Student: The target is a thioredoxin family protein from Brevibacillus.

Target sequence: MEELSRTSIANILDPASSGKAAVFIYTPLCGTCKLAARMLEIVEQMLPGLPLYQVNINAMPELAEKWQVTSVPGLYLVERGVIAEKHFALHSVDFLYQQLKSFF

Starting nanobody, numbered sequentially: QVQLQESGGGLVQPGGSLRLSCAASGSLFIFYSMGWYRQAPGKQRELVAAISNKGKIEYADSVKGRFTISRDNAKNTVYLQMNSLKPEDTAVYYCTAYQDDGFIIYWGQGTQVTVSS

Co-folded model of the target and the binder:
């Protein structure tokens, strides 16, 4: 997964953007985050070219405030600068595949 | 409350080494996970290395094999050994303390590392 840059987040948050994006929020040393990341990497191989990003939320505290992030891991599905879905129970590759395929 | 104080920064030539230290105040050091972040001018802060209270370690890909994090719970101190330094390692280095889920709750003041010929 690509690490979320300041440029990418500005584009994702722009209400004039017609695009969709998925943002995986993690912190270092988070064991459940590492499991979820591995599952999302498998889904990325199954659905190549998705705008799927990851972010260490400690490096971007303004996003934590804007999206009211209080737990990790989290998967945020964004359309036209607005959060459309939040997923915190990242149970399986199959679940994640279906959510991402359905949203995109 | 925990206060974090970094030391050991300075100017070093490319290929050189530095050892950063971070002294933590308070008696609860053994319960925190500790780490190092860095911020180069005009860039966002990035993880360098982290070590949990149980000894689990993580490194940024850009420093793997060159940097080593360790902790000494008896001295309430975390270390970053930086070898094979490159100009791109030039940054302010911050000591950090984490909660159980990895959110940073304390930041040090920072120490400057400059790698230049």

Tutor: All structures and outcomes here are computed by a structure prediction model, with no experimental check.

Student: What does A50L/I51L/I104Y do to the binder? A50 rests against target L29, I51 grazes it, and I104 contacts target N58, partly through a backbone hydrogen bond.

Tutor: It is predicted to be very harmful, leaving no reliable binding arrangement. Larger side chains may crowd the interface, but no single substitution can be blamed.

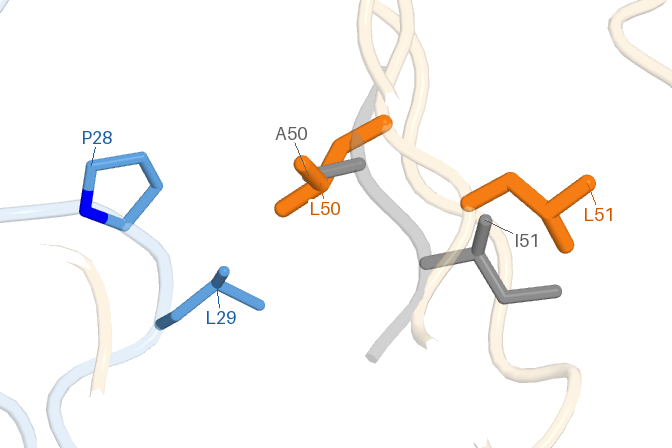
A50L/I51L near target P28 and L29, with old side chains gray, new ones orange and target residues blue. Each close-up shows one of several predicted models, with close polar atoms joined by dashes; the text follows the consensus of the predictions, so the two can differ.

Student: And A50R/G102K? Besides A50's contact with target L29, G102 has a backbone hydrogen bond to target N58.

Tutor: This pair is predicted to be very harmful too, and the model cannot place the binder confidently. Long, charged side chains may fit poorly where two tiny residues sat.

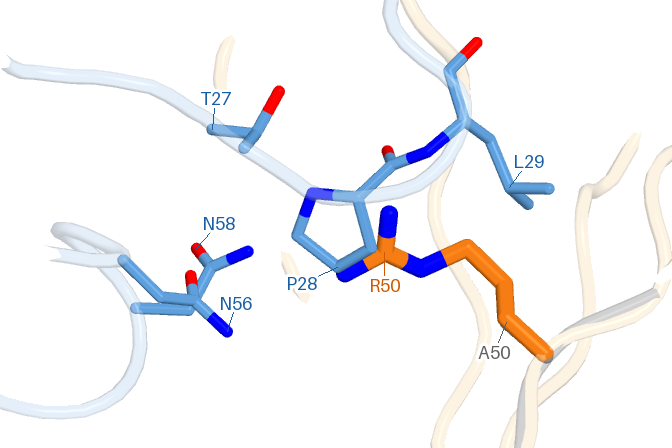
A50R overlaid on the earlier complex, near target P28, L29 and N58.

Student: What about K56M/E58Y/D101V? Binder K56 lies against target L29. E58 contacts target P28 and L29, hydrogen-bonds to the L29 backbone and forms a salt bridge with target K34. D101's backbone bonds to target T27.

Tutor: The prediction is harmful. The binder shifts, with Y58 meeting target R80, M56 brushing target A16 and V101 making no steady contact. Framework hydrogen bonds to target N56 and R6 also go. Losing E58's polar anchors could explain the move, though it isn't tested alone here.

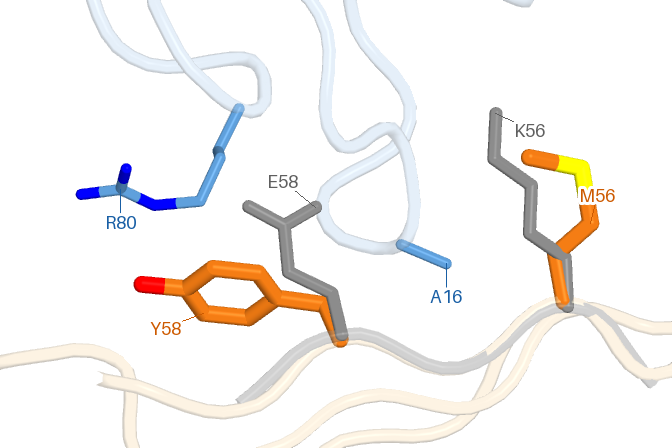
E58Y and K56M near target A16 and R80, with the old binder overlaid on the new arrangement.

Student: Y98F changes a CDR3 residue that only skims target P28. How does it fare?

Tutor: It is predicted to be helpful, and this design becomes the current lead. F98 settles against target L29, although binder Q44 loses its hydrogen bond to target R6. A ring without the hydroxyl probably suits this nonpolar patch better.

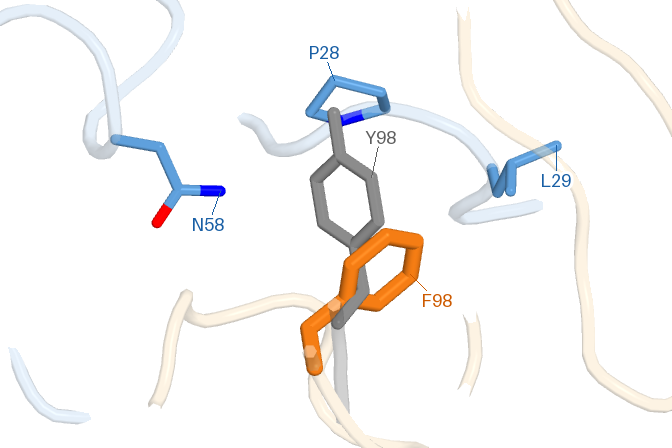
Y98F beside target P28, L29 and N58.

Student: What if we add A50R/E58L/G102N? Those binder positions hold target L29, the P28/L29/K34 patch and N58, respectively.

Tutor: That is predicted to be very harmful, with no dependable complex. Both designs containing R50 end this way, which suggests limited room there, but each has other substitutions.

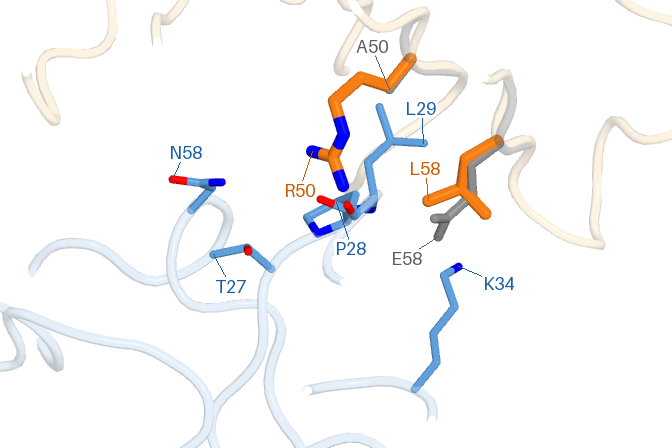
E58L and A50R overlaid on the earlier complex, near target P28, L29 and K34.

Student: How about M34L/G102P/F103Y? Binder M34 has no steady contact, G102 bonds to target N58, and F103 nestles among target I57, V69, T70, S71 and V72.

Tutor: Together they are predicted to be very helpful, and all three enter the current lead. Y103 keeps that packing and adds a hydrogen bond to target N58 and a backbone pairing with target T70. P102 grazes T70, while L34 stays off the interface. Binder Y37 gains a bond to N58, though I104 loses its own, and the E58 salt bridge and F98's contact with target L29 disappear. Tyrosine's hydroxyl and a proline-stiffened loop may both contribute.

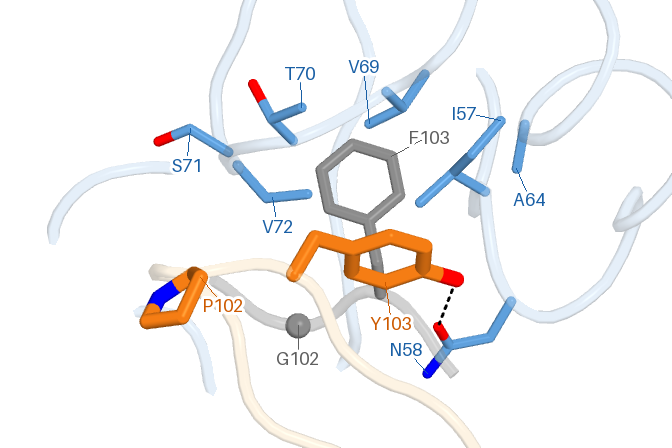
F103Y and G102P near target I57, N58 and V69 to V72, with the old binder overlaid on the new arrangement.

Student: What does P102Q/Y103S do to those two residues, one grazing target T70 and the other lodged between target I57 and V72?

Tutor: It is predicted to be very harmful. S103 keeps the T70 backbone pairing and bonds to the target V69 backbone, but loses N58, S71 and V72. Q102 makes only glancing contacts. The E58 salt bridge returns, yet that apparently cannot offset losing the ring and the proline.

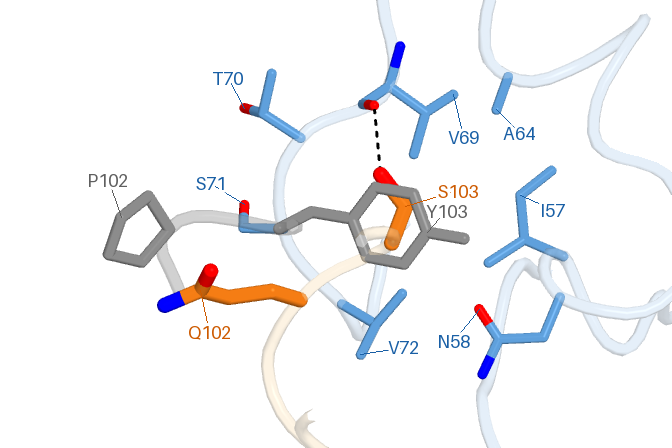
Y103S and P102Q beside target I57, N58 and V69 to V72.

Student: And S52V, where the binder's serine just brushes target L29?

Tutor: Small as it is, the substitution is predicted to be very harmful. V52 still only brushes L29, while binder Y37 loses its bond to target N56 and its contact with target A59. The local contacts don't explain so large an effect.

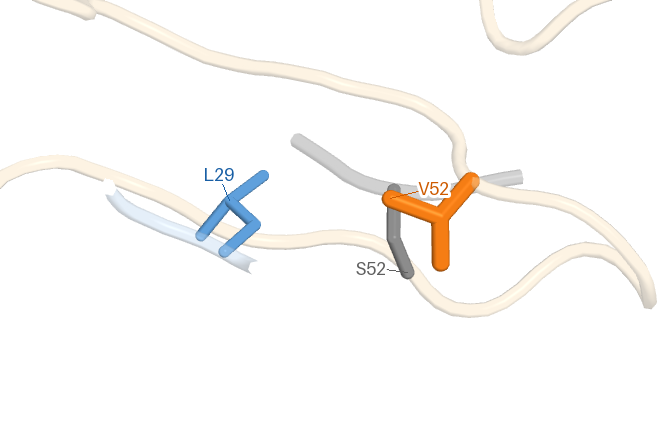
S52V beside target L29.

Student: What about S33M/Y103N? S33 in CDR1 has no steady contact, whereas Y103 fills the target pocket by I57 and V69.

Tutor: The prediction is very harmful, with no trustworthy placement of the binder. Asparagine probably cannot fill the ring's space, though M33 may share the blame.

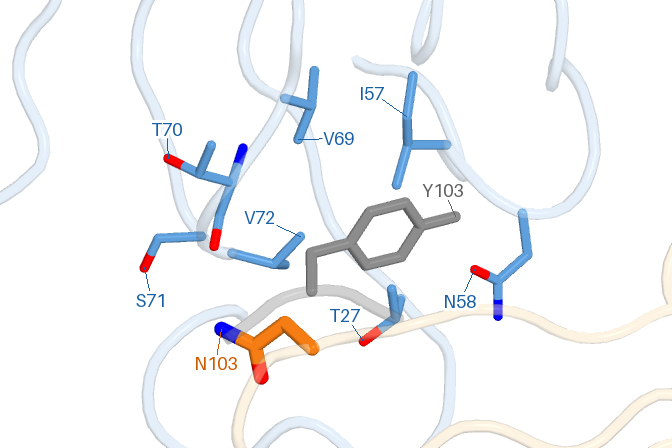
Y103N overlaid on the earlier complex, near target I57, N58 and V69 to V72.

Student: Binder I105 leans on target N58. What happens with I105D?

Tutor: On its own it is predicted to be very harmful, and no convincing complex forms. Isoleucine may shelter N58 and its hydrogen bonds, whereas aspartate brings a charge that is costly to bury.

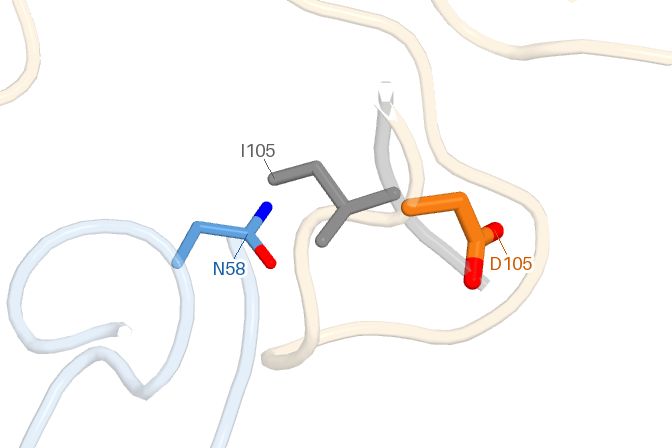
I105D overlaid on the earlier complex, beside target N58.

Student: And E58D/Y103I? Binder E58 holds target P28 and L29, and Y103 bonds to target N58 and T70.

Tutor: This combination is predicted to be very harmful, leaving the binder's position uncertain. Isoleucine is nonpolar but has neither ring nor hydroxyl, and aspartate has less reach, so both contact areas may suffer.

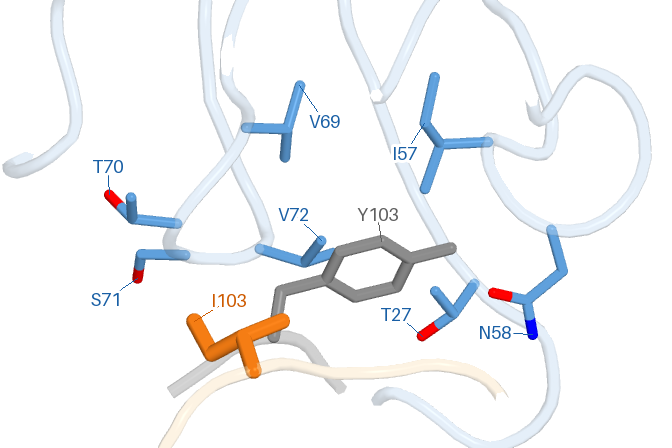
Y103I overlaid on the earlier complex, near target I57, N58 and V69 to V72.

Student: What about E58D alone, at that same contact with target P28 and L29?

Tutor: It is predicted to be harmful, though less severely. D58 still rests on L29 but loses P28 and the hydrogen bond to the L29 backbone. The charge is unchanged, so glutamate's extra length seems to matter.

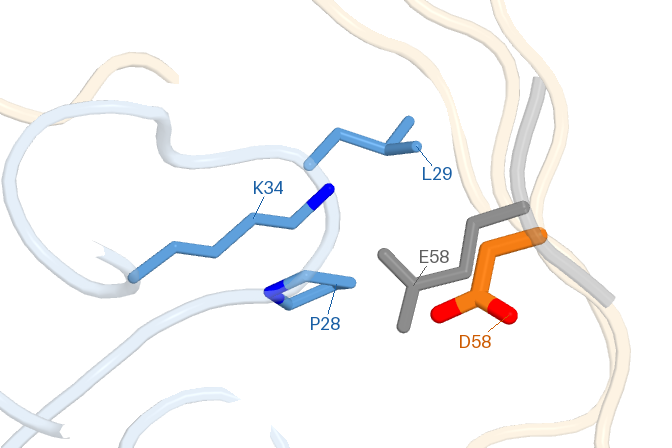
E58D beside target P28, L29 and K34.

Student: How does S33P fare, given that the serine makes no lasting target contact?

Tutor: It is predicted to be very harmful, with no reliable complex. The contacts offer no explanation, but proline might distort the backbone supporting the binding loops.

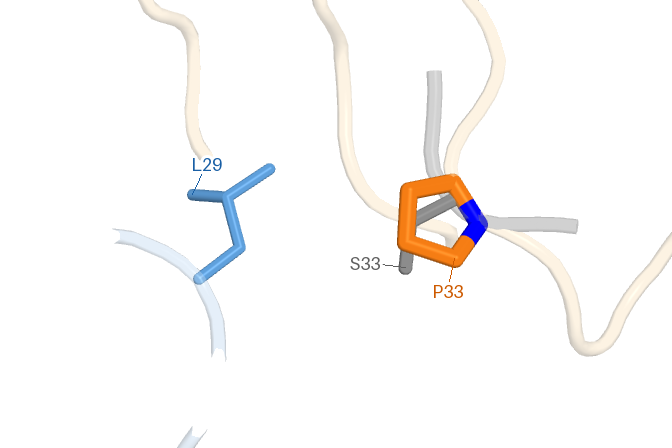
S33P near target L29.

Student: And K56Y/I105K? Binder K56 now only skims target L29, while I105 presses against target N58.

Tutor: The pair is predicted to be very harmful. Y56 gains no new contact, K105 loses steady contact with the target, and binder Y37 loses its bond to N58. With I105D, this suggests that position 105 tolerates neither charge, although Y56 could contribute.

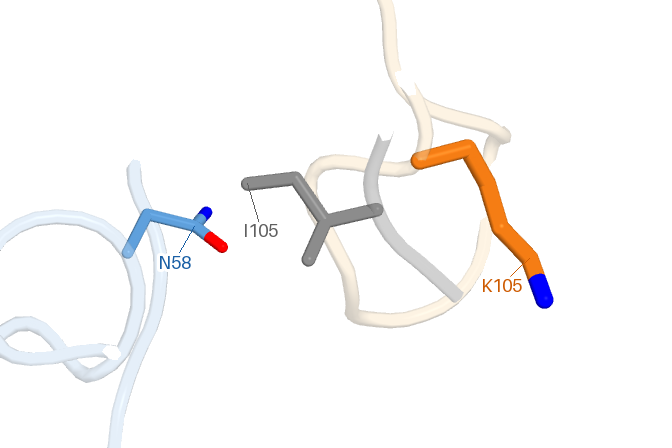
I105K beside target N58.

Student: What of D100Y/P102S/Y103K? D100 hydrogen-bonds to target T27 and pairs backbones with target V72, P102 grazes target T70, and Y103 occupies its pocket.

Tutor: These are predicted to be very harmful, and the model finds no credible arrangement. Two CDR3 anchors change at once, which likely disrupts the loop's fit, but their effects can't be separated.

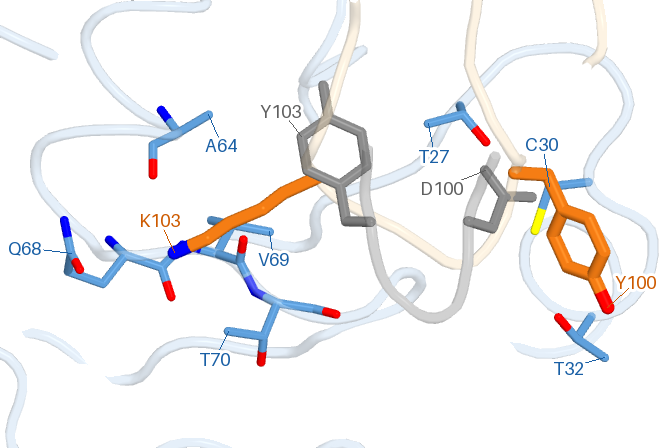
D100Y and Y103K overlaid on the earlier complex, near target T27, C30, V69 and T70.

Student: And S33K, again replacing the binder serine that has no steady contact?

Tutor: Lysine there is predicted to be very harmful, with no confident placement. Methionine, proline and lysine all accompany that result, so the position may need a small residue that leaves the backbone undisturbed.

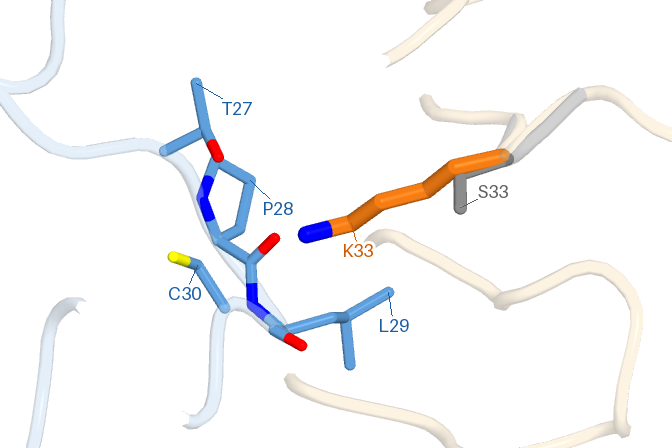
S33K overlaid on the earlier complex, near target T27 to C30.

Student: What does I57T/D101S do? Binder I57 lightly touches target L29, and D101 now just brushes target T70 and S71.

Tutor: It is predicted to be helpful, and both join the current lead. T57 and S101 stay peripheral, grazing L29 and S71 respectively, while binder E58 regains its salt bridge with target K34. The benefit may be indirect, and neither substitution can take sole credit.

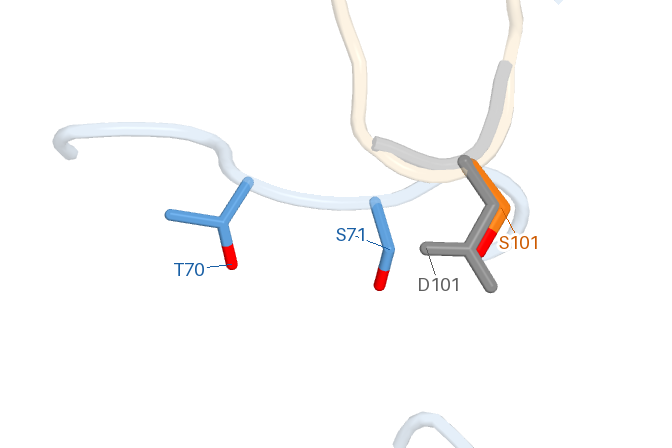
D101S beside target T70 and S71.

Student: What about Y103F, given that the tyrosine packs among target I57 and V69 to V72 and bonds to N58 and T70?

Tutor: This reversal is predicted to be very harmful. F103 keeps the packing and backbone pairing, and even reaches target A64, but the N58 hydrogen bond is gone, as is binder F98's contact with target T27. Only the hydroxyl is removed, so its bond probably matters greatly.

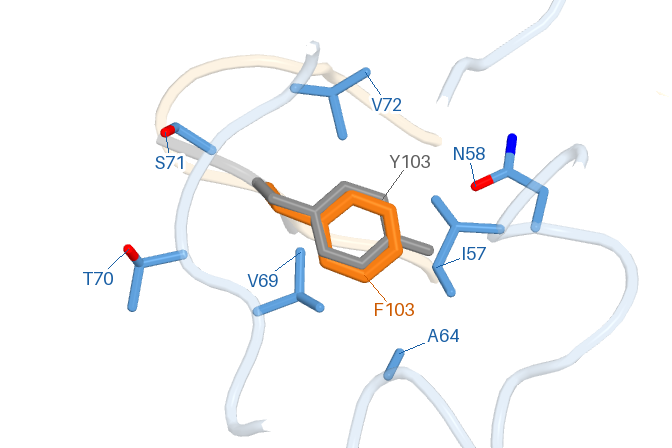
Y103F beside target I57, N58, A64 and V69 to V72.

Student: Which design is best overall?

Tutor: The one carrying M34L/I57T/Y98F/D101S/G102P/F103Y, predicted to be far better than the start, with a confidently modelled interface.

Final sequence: QVQLQESGGGLVQPGGSLRLSCAASGSLFIFYSLGWYRQAPGKQRELVAAISNKGKTEYADSVKGRFTISRDNAKNTVYLQMNSLKPEDTAVYYCTAFQDSPYIIYWGQGTQVTVSS

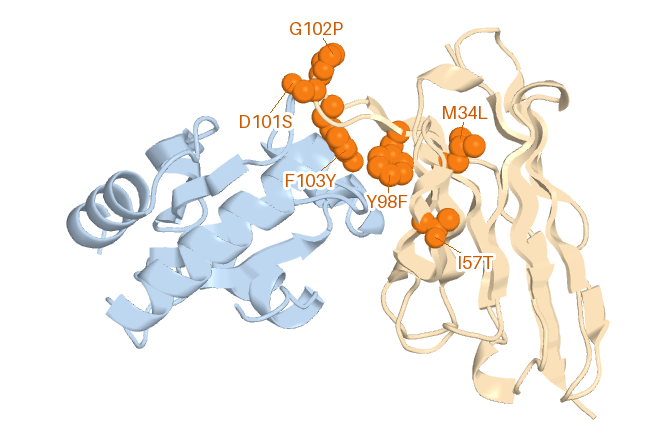
The final complex, with the target pale blue, the binder pale orange and side chains that differ from the start as orange spheres.

Student: So what does this target want from a binder?

Tutor: The predictions favor tyrosine at binder position 103, with its ring among target I57 and V69 to V72 and a hydrogen bond to target N58. Binder Y37 also bonds to target N56 and N58, while nonpolar I105 covers N58 and D100 holds target T27 and V72.

Around target P28 and L29, they favor nonpolar contacts from binder L47, A50 and F98, plus a glutamate at 58 long enough to reach the L29 backbone and target K34.

They disfavor removing Y103's hydroxyl or ring, shortening E58, putting a charge at 105, or replacing the small serines at 33 and 52. Bulk at 50 also looks risky, though it appears only alongside other substitutions.